The target is a DUF6429 family protein from a Streptococcus species: MVKRSAEQAQLDLTLALMYLNRFRERLPKSWGDVKAPYQSWKDYDFDVINQLDEDALIYQSSHRAKYITLTEDGIARAKAILSELEIEDFDF

The starting binder is a nanobody, numbered sequentially along its chain: QVQLQESGGGLVQAGGSLRLSCAASGRTFLILVMGWFRQAPGKEREFVAAVQRITGTTYNADSVKGRFTISRDNAKNTVSLQMNSLKPEDTAVYYCAANAPDEDDGKTSVYWGQGTQVTVSS

This is the structural model for those sequences.
């Protein structure tokens, strides 16, 4: 069993938490099946946010944004972390 | 606040092609989804296509699948609609639209361009 560093654990667990707390905006009915991307609140250590953004696991548009957007890679990584932790995934 | 400006409309023969473009300005970082709607004379405005700004995921109305391709260029804050195999029933005013959350309560606001006319002659 390979140990991860405390720094890598902080990144991984924050990403997993962002995924667990994800939301997406409801679009008007006239847009049919169109879905907004998944977002999560930007309530974490800003160095962690910046590293996740640099790694393309999330996207932050500016310091003024209250949310981040989960990327496809970020979602895949979060799901892998949940599986390692034996945490049930879910869909809305 | 977001502003949208369409371009690229015009007259084209049935079977032809046309490319619409929409430039976004203002607080473009708030935009989650951009898209196109159209309104033919005597009809309600209907959805045509959309793209998620960050992820690039696209959506098309059934009536235009296989013929229209939406794309975005985030560096230029633009979205484009490539319209191929045009039919007379595609004749309409085409509107660019964007969804962006209100910065206070997170609820989506919809922004619209002025529209561009597309006319497909038989």
């Amino acid at each position: 069993m390979v140990k991860r560093s405390a720094e890598q654990a902080q990144l991984d667990l924050t990403l997993a938490l962002m995924y667990l707390n994800r939301f997406r905006e409801r679009l008007p009915k006239s847009w049919g099946d169109v879905k907004a991307p998944y977002q999560s609140w930007k309530d974490y250590d800003f160095d962690v946010i910046n590293q996740l953004d640099e790694d393309a696991l999330i996207y932050q548009s500016s310091h003024r944004a209250k949310y981040i957007t989960l990327t496809e890679d970020g979602i895949a990584r979060a799901k892998a972390i949940l599986s390692e932790l034996e945490i049930e995934d879910f869909d809305f | 606040q977001v502003q949208l400006q369409e371009s690229g409309g015009g007259l084209v023969q049935a079977g032809g092609s046309l490319r619409l473009s929409c430039a976004a300005s203002g607080r473009t970082f708030l935009i989650l989804v951009m898209g196109w709607f159209r309104q033919a004379p005597g009809k309600e405005r209907e959805f045509v296509a959309a793209v998620q700004r960050i992820t690039g995921t696209t959506y098309n109305a059934d009536s235009v699948k296989g013929r229209f391709t939406i794309s975005r260029d985030n560096a230029k804050n633009t979205v484009s609609l490539q319209m191929n195999s045009l039919k007379p029933e595609d004749t309409a005013v085409y509107y660019c639209a964007a969804n962006a959350p209100d910065e206070d309560d997170g609820k989506t606001s919809v922004y619209w361009g002025q529209g561009t006319q597309v006319t497909v002659s038989s």

Every structure and binding effect here is computed, not measured.

With Phe29→Gly + Glu103→Asp, would the binder hold the target more firmly? Yes, more firmly, the prediction says. In CDR1, Phe29 rests on target Ser61, whereas glycine only brushes Ser61 and Tyr59. In CDR3, position 103 loses a faint touch on target Lys66. Meanwhile, binder Arg53 settles against target Tyr59 and binder Asp105 against Lys66, so the loops may simply sit better. This candidate becomes the reference, the design that later substitutions build on.

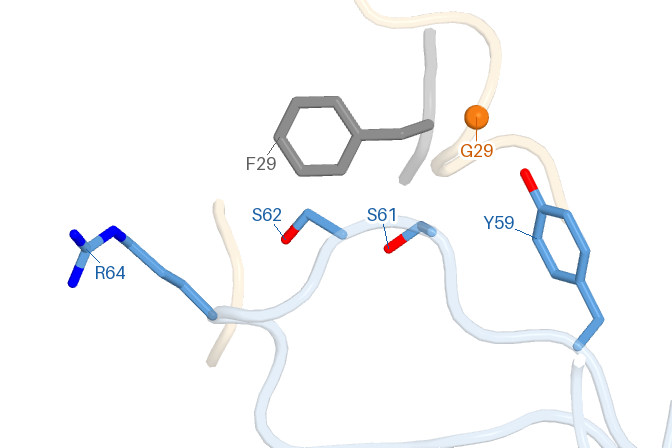
Phe29→Gly near target Tyr59, Ser61, Ser62 and Arg64, with the old side chain gray, the new one orange and target residues blue. The close-ups each come from a single predicted structure, whose polar contacts are dashed; the text counts only contacts that most of the models share.

Does Leu32→Ile + Thr55→Met leave binding better or worse than in the reference? Far worse, by prediction. Leu32 in CDR1 spans target Glu25 and Pro37, but isoleucine, which branches nearer the backbone, keeps only Pro37. Met55 in CDR2 reaches target Thr71, Glu72 and Ile75 without rescuing the pair. The reference stays.

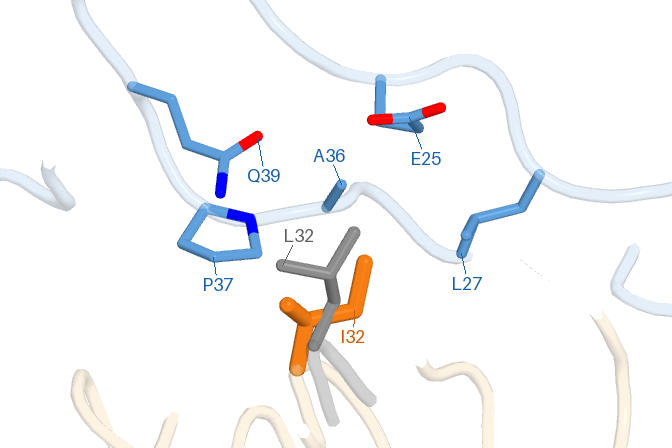
Leu32→Ile beside target Glu25, Leu27, Ala36, Pro37 and Gln39.

Does Leu32→Val + Asn99→Ser weaken the interaction? Yes, it is predicted to, so both are dropped. Valine also misses target Glu25. In CDR3, Asn99 lies against target Leu27 and Trp31, while the smaller serine only grazes Leu27. Binder Pro101 gains a backbone hydrogen bond to target Tyr67, but the shorter side chains probably give up more than that returns.

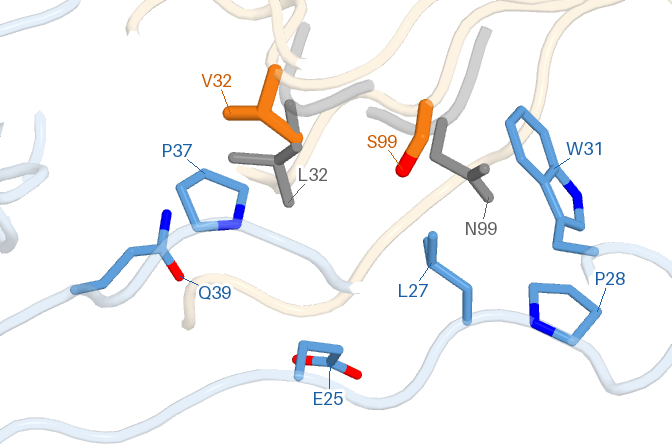
Leu32→Val + Asn99→Ser among target Glu25, Leu27, Pro28, Trp31, Pro37 and Gln39.

Is the effect of Tyr59→Glu + Thr108→Ile on affinity positive, negative or null? Negative, as modelled. The binder's Tyr59, in CDR2, covers target Asp33, Val34 and Lys35. Glutamate keeps only Val34 and brings a negative charge near Asp33, a likely repulsion. Ile108 in CDR3 fits more closely against target Glu25, but neither substitution is kept.

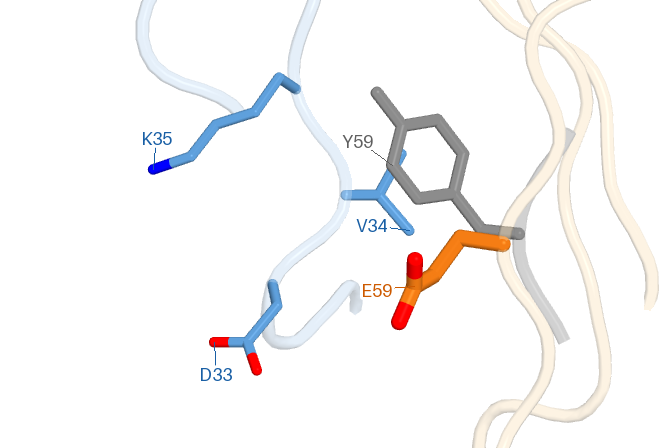
Binder Tyr59→Glu facing target Asp33, Val34 and Lys35.

True or false: with Leu30→Arg + Val33→Ala, the binder no longer binds as well as the reference? True, and the predicted drop is large. In CDR1, Val33 sits against target Trp31, which alanine scarcely reaches. Position 30 trades one glancing contact for another, so lost hydrophobic contact with the tryptophan is the likelier cost. The reference stands.

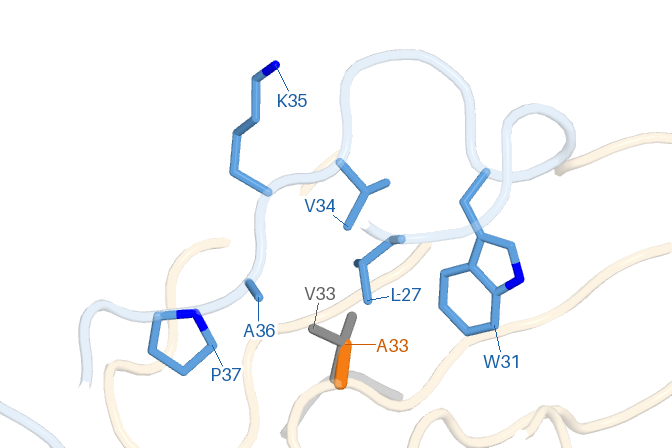
Val33→Ala near target Leu27, Trp31 and Val34 through Pro37.

Which way does affinity move with Leu32→Tyr + Ile54→Phe? Downward, in the prediction, and the candidate is set aside. Tyr32 exchanges target Glu25 for a hydrogen bond to Gln39. Phe54 in CDR2 adds target Pro37 to isoleucine's partners, Tyr59 and Thr69. However, binder Gln52 loses its hydrogen bond to the backbone of target Lys35, suggesting that the rings disturb their neighbors.

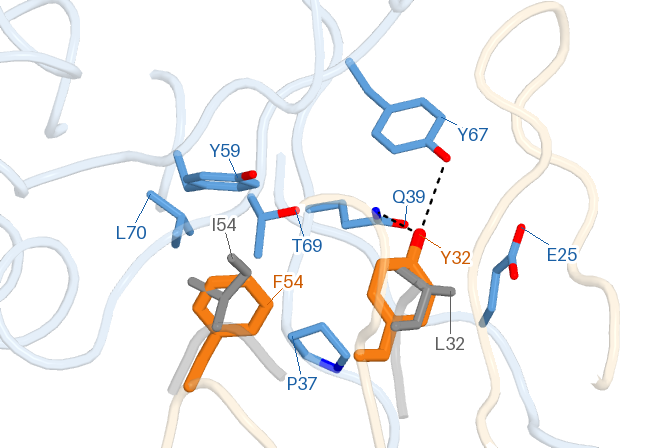
Leu32→Tyr + Ile54→Phe with target Glu25, Pro37, Gln39, Tyr59, Tyr67, Thr69 and Leu70.

Would Arg53→Asn + Tyr59→Ser give the binder a firmer hold? No, the modelled hold is much weaker. Arg53 in CDR2 lies along target Tyr59 and hydrogen-bonds to it, while asparagine finds no lasting partner. Serine at binder position 59 retains target Val34 but loses Asp33 and Lys35. Both side chains appear too short, and the reference is unchanged.

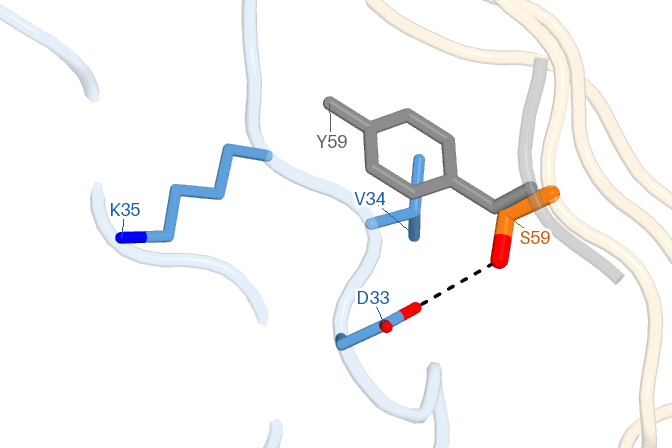
Binder Tyr59→Ser opposite target Asp33, Val34 and Lys35.

Is binding better or worse with Met34→Tyr + Asn99→Tyr? Better, by prediction. Position 34 in CDR1 only skims target Trp31 either way. Tyr99 keeps asparagine's contacts with target Leu27 and Trp31, adds Glu25 and Pro28, and hydrogen-bonds to the Arg26 backbone. A broad ring plausibly suits this largely hydrophobic patch, although the pairing leaves the credit uncertain. Both substitutions enter the reference.

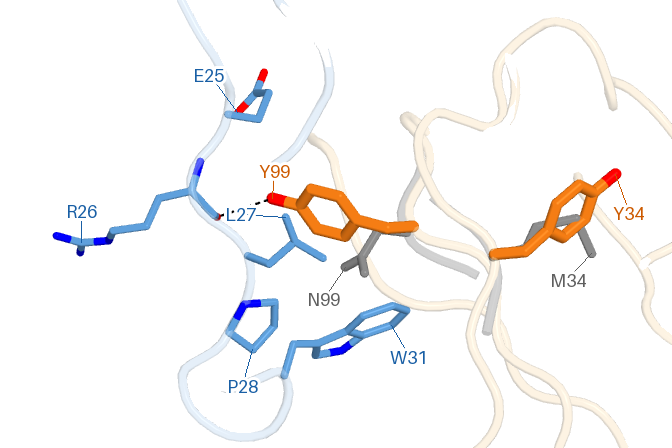
Met34→Tyr + Asn99→Tyr beside target Glu25 through Pro28 and Trp31.

Does Ile54→Tyr + Asp104→Asn loosen the interaction? Yes, sharply in the model, and neither is retained. Tyr54 loses target Thr69, and the neighboring binder Arg53 leaves target Tyr59. In CDR3, Asp104 hydrogen-bonds to target Ser62 and lies against Arg64 and Ala65, while asparagine merely brushes Lys66. The negative charge may help hold this loop beside the arginine.

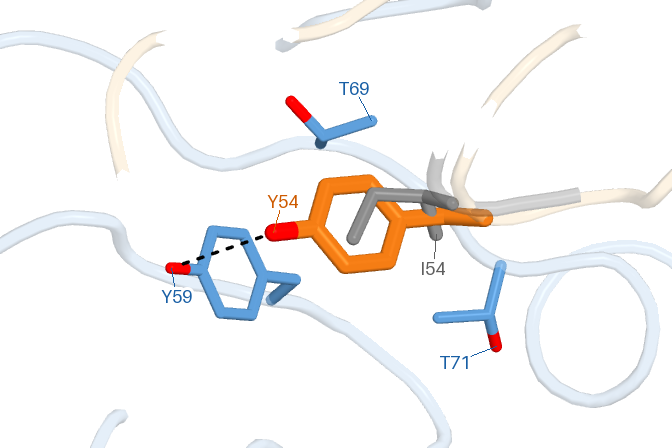
Ile54→Tyr near target Tyr59, Thr69 and Thr71.

Do Arg27→Gly + Tyr59→Lys have a positive, negative or null effect on affinity? The computed effect is negative, so the reference holds. Position 27 in CDR1 has no stable partner before or after. Lys59 forms a salt bridge with target Asp33 but gives up Lys35, and binder Asp104 loses its bond to target Ser62. An exposed salt bridge may be a poor trade for tyrosine's broad surface.

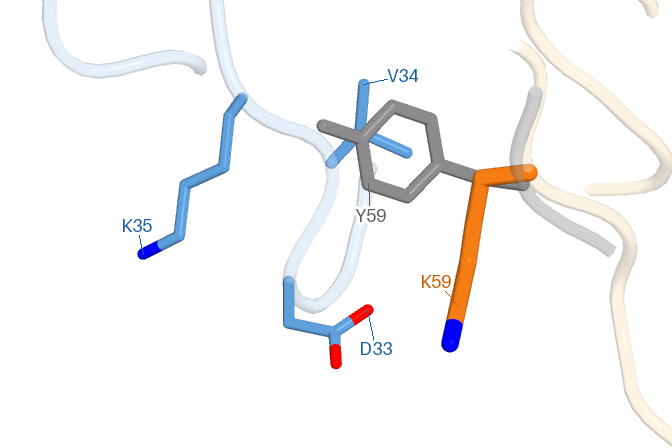
Binder Tyr59→Lys alongside target Asp33, Val34 and Lys35.

True or false: Leu30→Lys + Val33→Phe makes the binder bind less well? True, far less well by prediction. Position 30 still only grazes target Ser61. Phe33 keeps valine's partners, target Leu27, Trp31 and Ala36, and adds Val34, Lys35 and Pro37. Yet binder Gln52 and Tyr99 lose their hydrogen bonds to the target backbone, as though the ring wedges the surfaces apart. The pair is discarded.

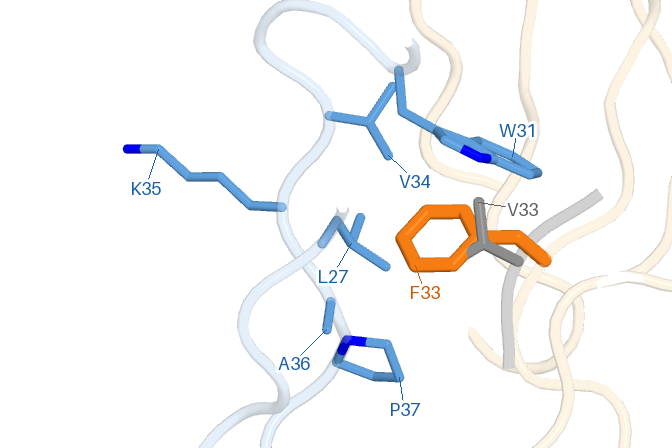
Val33→Phe amid target Leu27, Trp31 and Val34 through Pro37.

In which direction does Gly35→Pro + Val110→Ile send affinity? Steeply downward, as modelled, so neither stays. Pro35 in CDR1 presses on target Trp31, which glycine hardly meets, while binder Val33 loses Trp31 and Leu27. In CDR3, Ile110 keeps Trp31 but loses valine's contact with target Pro28. Glycine may be leaving room that the tryptophan needs.

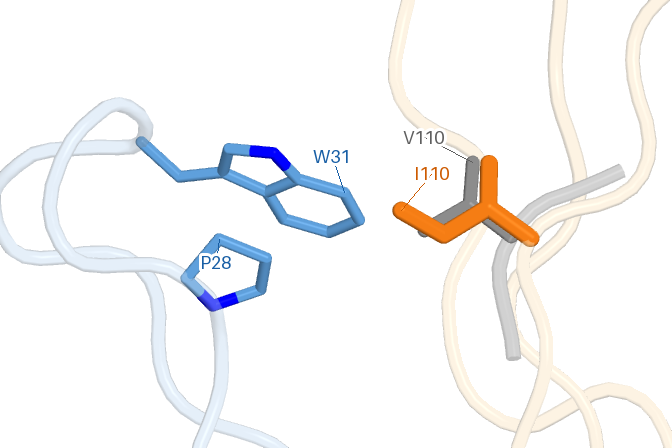
Val110→Ile next to target Pro28 and Trp31.

If the binder carried Val33→Asp + Tyr99→Asn, would it hold on more firmly? No, much less firmly, according to the prediction. Asp33 keeps only target Trp31, and Asn99 only target Leu27. Placing a charge against a hydrophobic patch while removing the ring that covers it is probably costly on both sides. The reference remains.

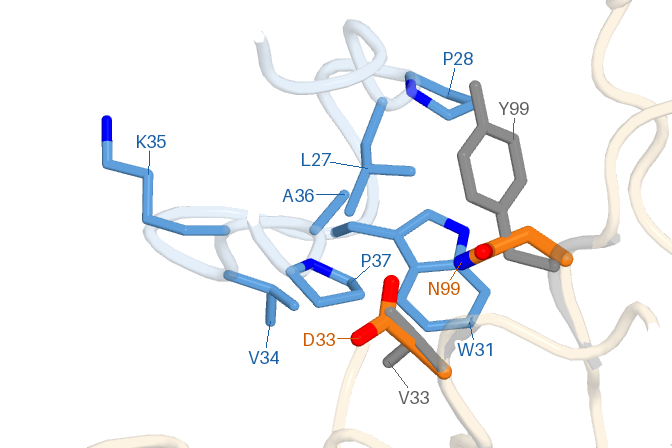
Val33→Asp + Tyr99→Asn by target Leu27, Pro28, Trp31 and Val34 through Pro37.

Does Gly35→Met + Asp104→Tyr leave the binder better or worse off? Predicted binding is far worse, and both are dropped. Like proline, Met35 meets target Trp31 while binder Val33 loses it, which again suggests crowding. Like asparagine, Tyr104 abandons target Ser62, Arg64 and Ala65 for a faint touch on Lys66.

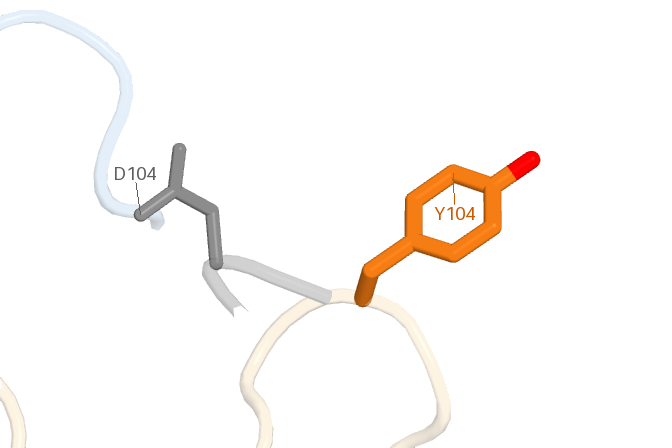
Asp104→Tyr, with the old binder laid onto the new pose and no target residue close enough to draw.

Does Leu32→Asn + Tyr99→Leu weaken the interaction? Yes, in the model, so the reference stays. Asn32 keeps target Pro37 and adds a hydrogen bond to Gln39. Leu99 retains target Leu27 and Trp31 but loses Glu25, Pro28 and the bond to Arg26, while binder Val110 slips off Pro28 and Trp31. Hydrophobicity alone may not replace tyrosine's reach.

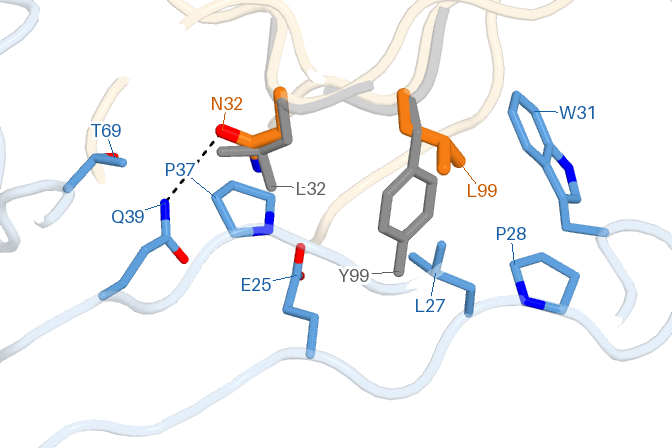
Leu32→Asn + Tyr99→Leu with target Glu25, Leu27, Pro28, Trp31, Pro37, Gln39 and Thr69.

Is the effect of Val33→Met + Tyr34→Pro positive, negative or null? Strongly negative for predicted affinity. Met33 leaves target Leu27, Trp31 and Ala36 for Pro37, and Pro34 has no lasting contact. Proline may distort the backbone, and methionine seems a poor fit for valine's compact space. Neither is carried forward.

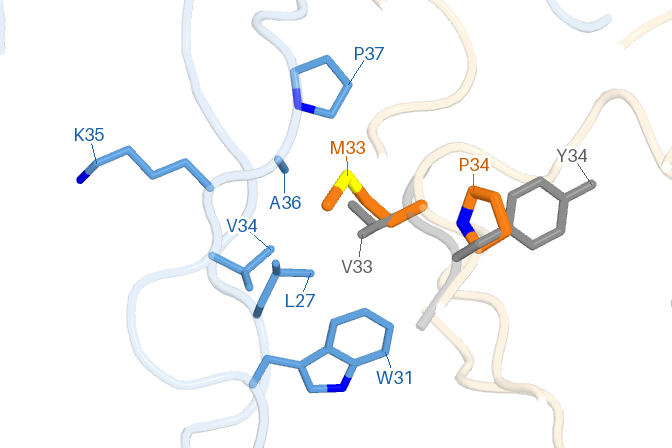
Val33→Met + Tyr34→Pro near target Leu27, Trp31 and Val34 through Pro37.

True or false: with Leu30→Gly + Pro101→Arg, the binder falls short of the reference? False; it is predicted to bind better. Position 30 remains marginal. In CDR3, Pro101 has no stable partner, but arginine forms a salt bridge with target Glu25, hydrogen-bonds to Gln39 and lies against Tyr67. Binder Asp103 now bonds to target Ser61 and Ser62, although binder Tyr99 and Asp104 lose their bonds to target Arg26 and Ser62. Arginine's length and charge probably help, and this candidate becomes the reference.

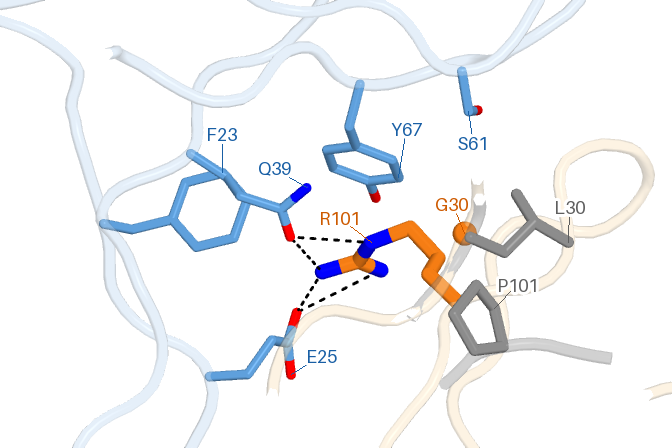
Leu30→Gly + Pro101→Arg among target Phe23, Glu25, Gln39, Ser61 and Tyr67.

Where does affinity go with Tyr99→Asn + Asp103→Glu? Downward, by prediction, leaving the reference in place. Glu103 preserves aspartate's hydrogen bonds to target Ser61 and Ser62 and its contact with Ala65. Asn99 keeps target Leu27 but loses Glu25, Pro28 and Trp31, making the missing ring the more likely cause.

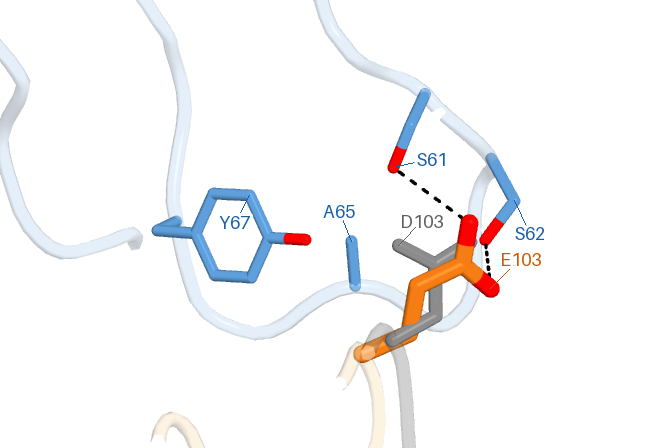
Asp103→Glu beside target Ser61, Ser62, Ala65 and Tyr67.

Would Arg27→Gln + Asp105→Glu tighten the binder's hold? No, the predicted hold is about the same. Gln27 removes a positive charge near target Arg64 but gains no partner, and position 105 in CDR3 only brushes target Lys66 either way. Both sites appear peripheral, and the reference is kept.

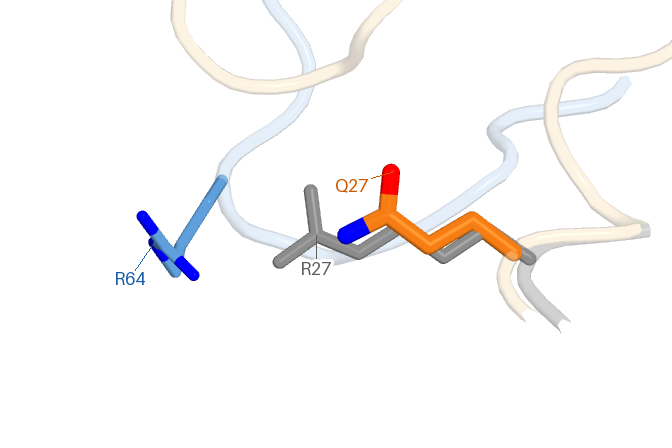
Arg27→Gln near target Arg64.

The best design overall carries Phe29→Gly + Leu30→Gly + Met34→Tyr + Asn99→Tyr + Pro101→Arg + Glu103→Asp. It has a confidently modelled interface and is predicted to bind far better than the start: QVQLQESGGGLVQAGGSLRLSCAASGRTGGILVYGWFRQAPGKEREFVAAVQRITGTTYNADSVKGRFTISRDNAKNTVSLQMNSLKPEDTAVYYCAAYARDDDDGKTSVYWGQGTQVTVSS

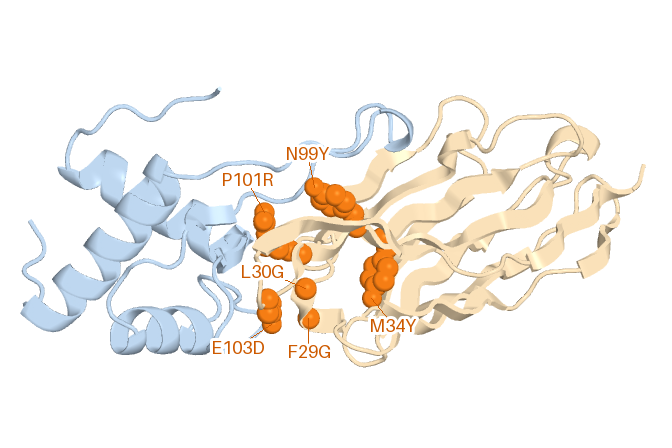
The whole final complex, with the target pale blue, the binder pale orange and side chains that differ from the start as orange spheres.

The predictions favor a close hydrophobic fit around target Trp31 and its neighbors Leu27, Pro28 and Val34. The binder supplies it with compact Val33, aromatic Tyr99, Ala50, Ala97, Val110 and the framework's Phe37 and Phe47, while Gly35 appears to leave necessary room. Nearby, the favored binder residues are Leu32 against target Pro37, Gln52 bonding to the target backbone, Arg53 and Ile54 against target Tyr59, and the binder's own Tyr59 across target Val34 and Lys35.

On the polar side, the models favor a long, positive Arg101 for target Glu25 and Gln39, an acidic residue at 103 for target Ser61 and Ser62, and Asp104, which ends up in a salt bridge with target Arg64. Because substitutions came in pairs, these individual preferences are inferences. The predictions argue against resizing or charging binder Val33, filling position 35, putting rings at 54, replacing Leu32 or the tyrosines at 59 and 99, and removing the charge at 104. Extra contacts seem to be worth little when they displace those already holding the interface together.